# Substitutions in a nanobody against dUTP diphosphatase

The target was dUTP diphosphatase from Bacillota.

Target sequence: MQQFDDIQKHLEKKSRNLAKYEEMTKKIPLPYKRFDKEIPALFRKDVRNAGFDLFARIPMPMTVEPGQAVFIPLNVATEIPPFAVGLLFQRSSTFSKWKVMLTNSVGVIDSLFCGDHDEWGAEFINVTQETAVINPGDKVCQAVFLPLLPVNPVEVDELGNADRG

Starting nanobody, numbered sequentially along the chain: EVKLVESGGGLVQPGGSLRLSCAASGSRIRLRLMGWYRQTPGKQRDLVADITFQGWANYGDSVKGRFTISRDNTKNTVYLQMNSLKPEDTAVYYCYGRPLNEAPYWGQGTQVTVSS

All structures and binding outcomes here came from computation, not experiment.

## Gln54Ser and Trp56Ile

Gln54Ser and Trp56Ile, both in CDR2, lowered predicted affinity relative to the starting design. Ser54 kept the hydrogen bond to the backbone of target Phe71 but lost glutamine's packing against Val70 and Phe71. Ile56 traded target Arg57 for Ile58 and Met62, while binder Tyr37 lost its hydrogen bond to target His117. The smaller side chains may have covered this largely nonpolar patch less well, and neither was kept.

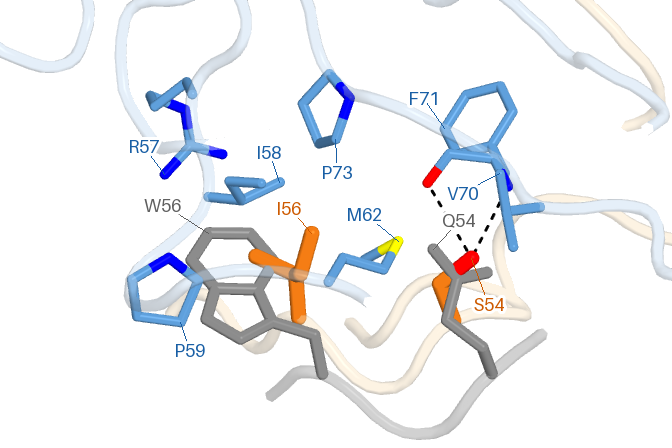
Gln54Ser and Trp56Ile near target Pro59, Met62 and Phe71, with old side chains gray, new ones orange and target residues blue. In every panel, a dashed line is a polar contact in that particular model; the text goes by what most predictions agree on, which may be fewer bonds.

## Asn101Phe and Glu102Phe

The calculation strongly disfavored Asn101Phe with Glu102Phe in CDR3. Asn101 had rested against target Ile109 and hydrogen-bonded to the backbone of Gly121, whereas Glu102 only grazed target Phe113. A phenylalanine side chain cannot form that bond, but the variant could not be placed reliably, so the cause remained uncertain.

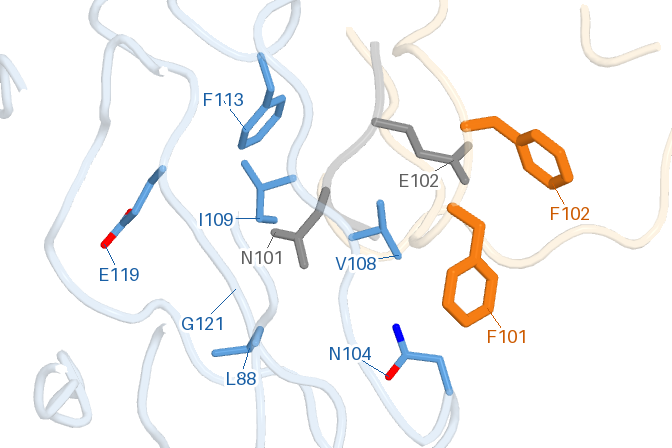
Asn101Phe and Glu102Phe, overlaid on the earlier pose, near target Ile109, Phe113 and Gly121.

## Leu33Arg and Phe53Ser

With Leu33Arg in CDR1 and Phe53Ser in CDR2, predicted affinity was higher. Neither original residue had touched the target consistently. Arg33 formed a salt bridge with target Glu119, despite lying near the target's positive Arg57, and Ser53 brushed target Phe71.

The new charge pair plausibly outweighed the loss of Tyr37's packing on target His117 and Gln54's contacts with target Phe71, although neither substitution was tested alone. This variant became the best design so far.

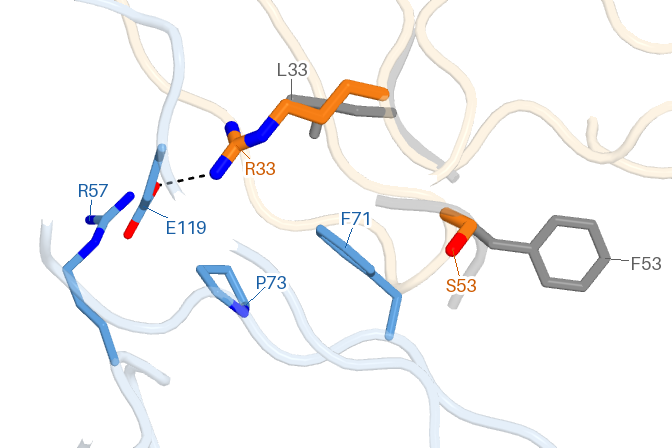
Leu33Arg and Phe53Ser beside target Arg57, Phe71 and Glu119.

## Arg32Lys and Gln54Ser

Adding Arg32Lys in CDR1 and Gln54Ser left predicted affinity about the same. Lysine, also long and positive, preserved arginine's packing on target Phe71 and its salt bridge with Glu123. Ser54 exchanged contact with target Val70 for Met62 and a hydrogen bond to the Phe71 backbone. Gains and losses seemed to balance, and the pair was not adopted.

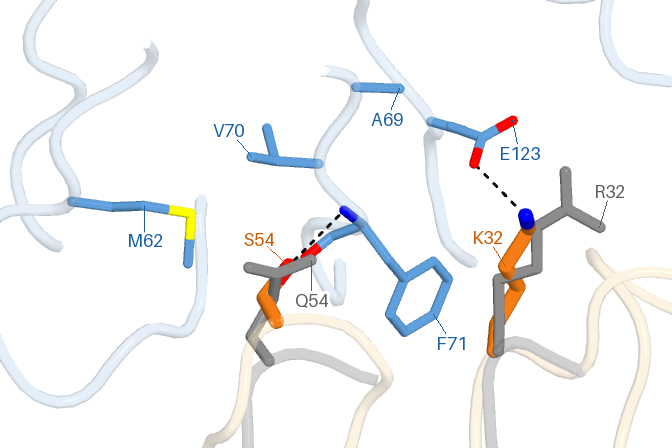
Arg32Lys and Gln54Ser with target Met62, Val70, Phe71 and Glu123.

## Thr52Ser and Leu100Phe

Thr52Ser in CDR2 and Leu100Phe in CDR3 were expected to reduce affinity sharply. Both original residues had pressed against target Phe71, and Leu100 also reached target Asn104, Ala122 and Glu123. No dependable binding mode emerged. Removing a methyl group at one position and adding a rigid ring at the other may have spoiled a close fit.

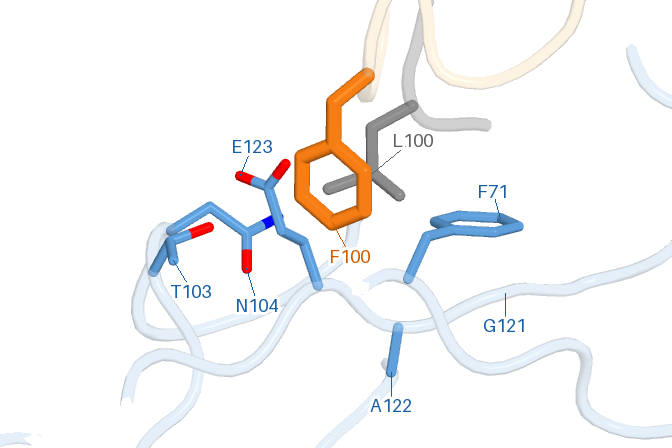
Leu100Phe among target Phe71, Asn104, Ala122 and Glu123.

## Leu100Ile and Asn101Glu

Leu100Ile with Asn101Glu gave much lower predicted affinity. The nanobody's position was uncertain, leaving only chemical inference. Isoleucine branches closer to the backbone than leucine and might fit differently against target Phe71. Glutamate adds length and charge while removing the amide suited to bonding with target Gly121.

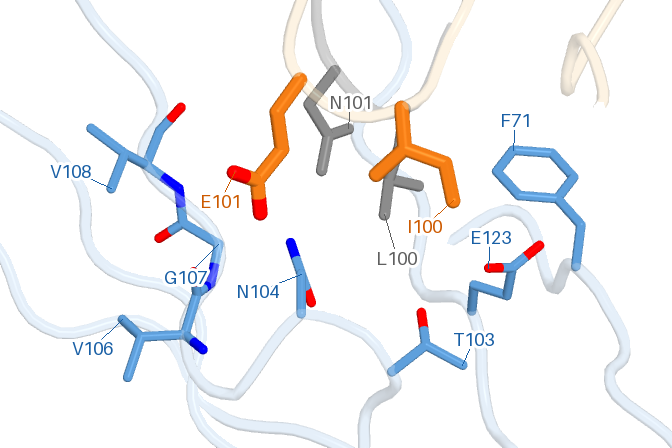
Leu100Ile and Asn101Glu, overlaid on the earlier pose, near target Phe71, Asn104 and Glu123.

## Gln54Met and Trp56Val

Gln54Met and Trp56Val were heavily disfavored by the calculation. In the best design so far, Gln54 lay against target Val70, and Trp56 spread across target Ile58, Pro59, Met62 and Pro73. Valine was perhaps too small to cover that surface, though the variant's own contacts could not be established.

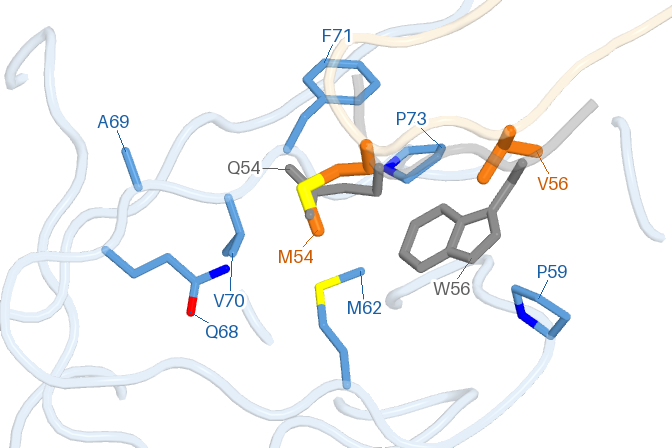
Gln54Met and Trp56Val beside target Pro59, Met62, Val70 and Pro73.

## Arg33Tyr and Asn101Trp

Combining Arg33Tyr with Asn101Trp made predicted affinity far lower. Tyr33 packed against target Phe71 but offered Glu119 only a hydrogen bond in place of the salt bridge. Trp101 met target Leu88 and Gly107 instead of Ile109 and Gly121, and binder Leu100 lost target Asn104 and Ala122. New aromatic packing apparently did not repay the lost interactions.

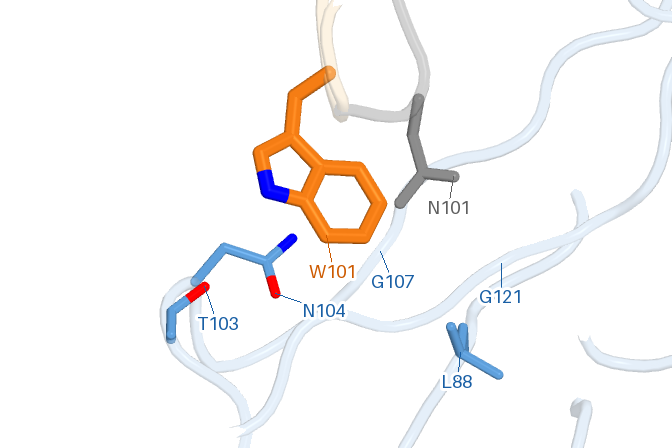
Asn101Trp near target Leu88, Gly107 and Gly121, with the earlier binder overlaid on the new pose.

## Arg30Ile and Trp56Ile

Arg30Ile in CDR1, together with Trp56Ile, was expected to reduce affinity greatly. The pair removed both the charge that had bridged to target Glu123 and the broad ring over target Pro59 and Met62. Either loss could have mattered, and the modelled complex was too uncertain to distinguish them.

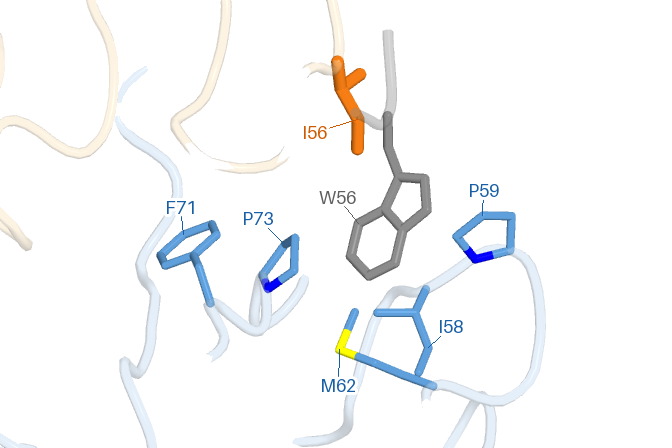
Trp56Ile with target Ile58, Pro59, Met62 and Pro73.

## Arg30Tyr and Asn101Trp

For Arg30Tyr with Asn101Trp, predicted affinity was much lower. Neutral tyrosine could not retain the salt bridge to target Glu123, and tryptophan was probably too bulky for asparagine's place beside target Ile109 and Gly121. No trustworthy arrangement was found to confirm either explanation.

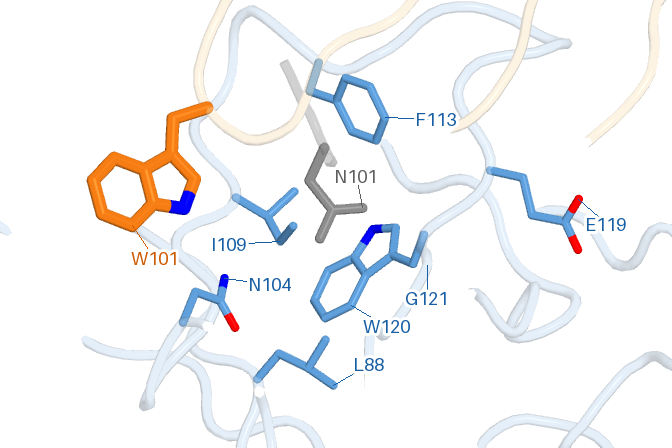
Asn101Trp, overlaid on the earlier pose, near target Leu88, Ile109 and Gly121.

## Arg33Lys and Arg98Ile

Arg33Lys and the CDR3 substitution Arg98Ile were disfavored by the calculation. Lys33 remained positive but only skimmed target His117 and Glu119, suggesting that arginine's reach mattered here. Arg98 had packed against target Phe113 and formed a salt bridge with Asp118, whereas Ile98 made no lasting contact. Both salt bridges vanished together, so their effects could not be separated.

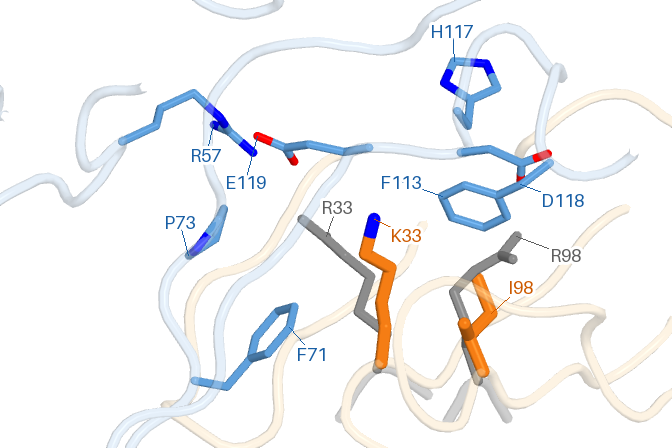
Arg33Lys and Arg98Ile near target Phe113, His117, Asp118 and Glu119.

## Trp56Phe and Leu100Gln

Trp56Phe with Leu100Gln lowered predicted affinity. Phe56 retained most of tryptophan's packing but lost target Pro73. Gln100 still touched target Phe71 but no longer Asn104, Ala122 or Glu123, as might happen when a polar amide replaces a snug hydrophobic group. A new hydrogen bond from binder Asn58 to target Arg57 apparently did not compensate.

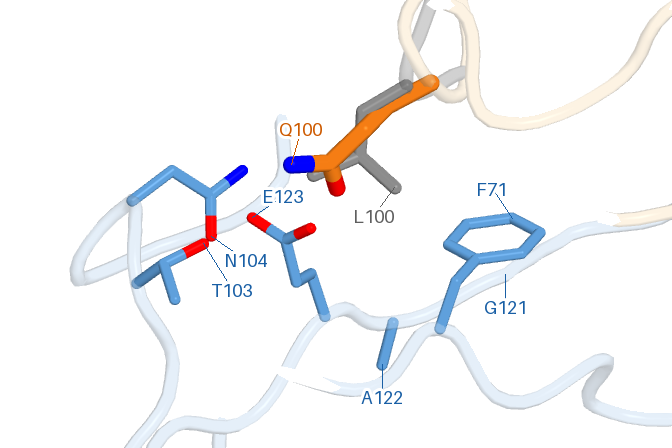
Leu100Gln among target Phe71, Asn104, Ala122 and Glu123.

## Arg32Lys and Asn58Asp

Arg32Lys and the CDR2 substitution Asn58Asp were expected to enhance affinity. Lys32 maintained the contacts with target Phe71 and Glu123. Where Asn58 had scarcely reached target Arg57, Asp58 formed a salt bridge with it, albeit near the target's negative Glu119. Binder Tyr37 regained its packing on target His117, while Leu100 lost target Asn104.

Arg32Lys had earlier been part of a neutral pair, making the new salt bridge the likelier, though unproven, explanation. Both substitutions joined Leu33Arg and Phe53Ser in the best design so far.

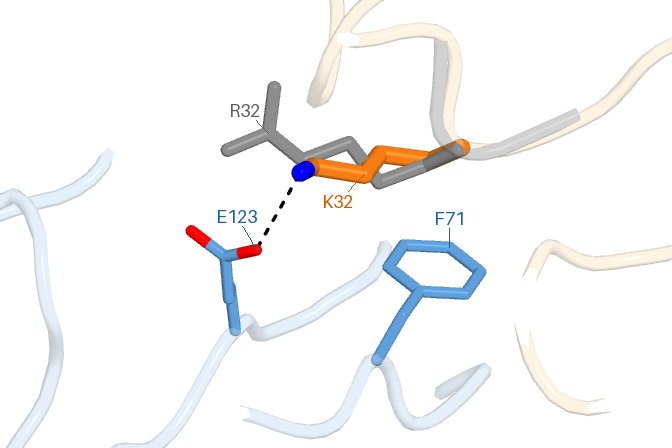
Arg32Lys beside target Phe71 and Glu123.

## Arg98Gln and Ala103Pro

With Arg98Gln and Ala103Pro in CDR3, predicted affinity fell steeply. Gln98 stayed against target Phe113 but replaced the salt bridge to Asp118 with a hydrogen bond. Pro103 reached target Leu112, whereas alanine had made no stable contact. These modest changes did not explain so large a drop, although proline may have constrained the loop unfavorably.

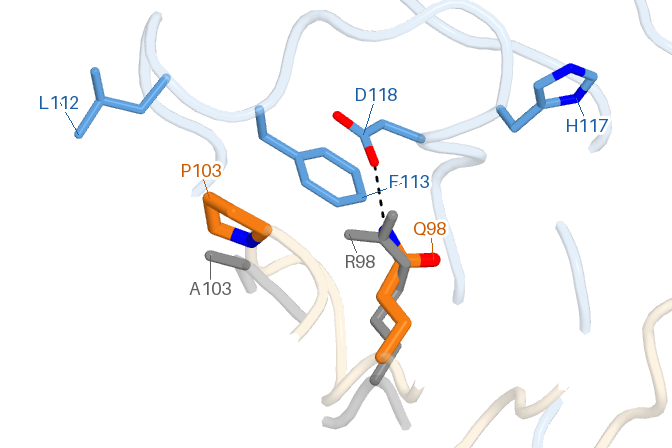
Arg98Gln and Ala103Pro near target Leu112, Phe113 and Asp118.

## Trp56Phe and Arg98Ser

Trp56Phe with Arg98Ser was neither favored nor disfavored by the calculation. Phe56 held on to target Pro59 but lost Ile58 and Met62, and Ser98 gave up target Phe113 and Asp118. The contacts did not account for this tolerance, which suggested that neither Trp56 nor Arg98 was indispensable. The variant was not carried forward.

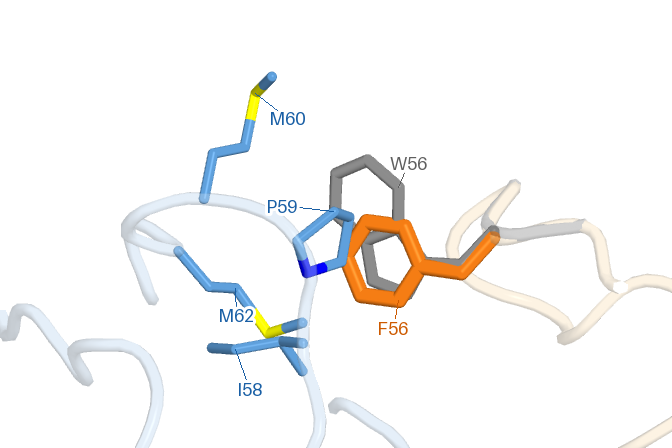
Trp56Phe beside target Ile58, Pro59 and Met62.

## Arg33Leu and Asp58Ser

Arg33Leu and Asp58Ser were expected to reduce affinity substantially. They removed the charges paired with target Glu119 and Arg57, respectively, and the nanobody no longer had a well-defined placement. This was consistent with those neighboring salt bridges helping to anchor it.

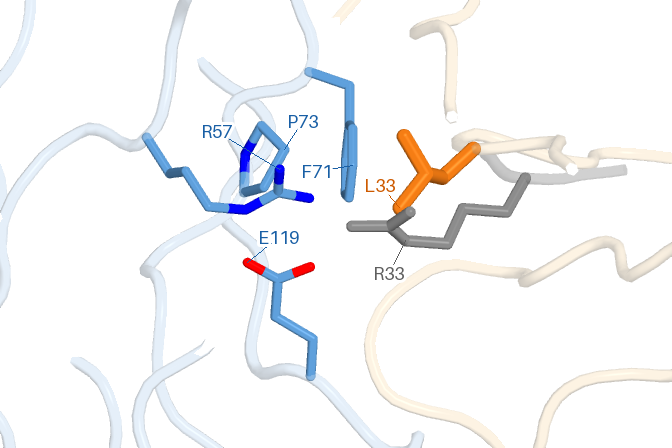
Arg33Leu near target Arg57, Phe71 and Glu119.

## The final design

The best design overall carried Arg32Lys, Leu33Arg, Phe53Ser and Asn58Asp. Its predicted affinity was far higher than that of the starting nanobody, and its interface was modelled with moderate confidence.

Final sequence: EVKLVESGGGLVQPGGSLRLSCAASGSRIRLKRMGWYRQTPGKQRDLVADITSQGWADYGDSVKGRFTISRDNTKNTVYLQMNSLKPEDTAVYYCYGRPLNEAPYWGQGTQVTVSS

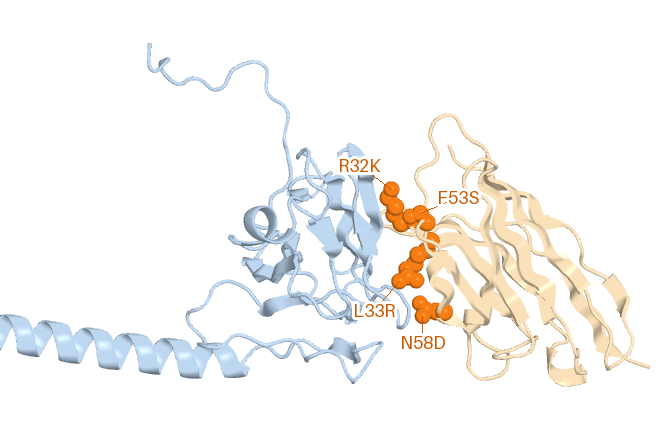
The final complex, with the target pale blue, the binder pale orange and side chains that differ from the start as orange spheres.

## What this target wants from a binder

The predictions favored complementary charges: arginine at binder position 33 for target Glu119, aspartate at 58 for target Arg57, and lysine or arginine at 32 for target Glu123. Both favored variants added a salt bridge at a position that had made little contact.

They also favored keeping the existing packing. Binder Lys32, Thr52, Gln54 and Leu100 surrounded target Phe71, while framework residues Tyr37 and Leu47 met target His117. Binder position 56 appeared to need an aromatic ring over target Pro59, and position 101 a compact asparagine to bond with the backbone of target Gly121. Binder position 98 was less clear, since serine was tolerated in one pair while isoleucine and glutamine appeared in disfavored ones.

Because substitutions always came in pairs, advice on single positions remained an inference. With that limit, the predictions argued against replacing the binder's Arg33 or Leu100, putting a smaller aliphatic residue at 56, or introducing an aromatic or acidic side chain at 101.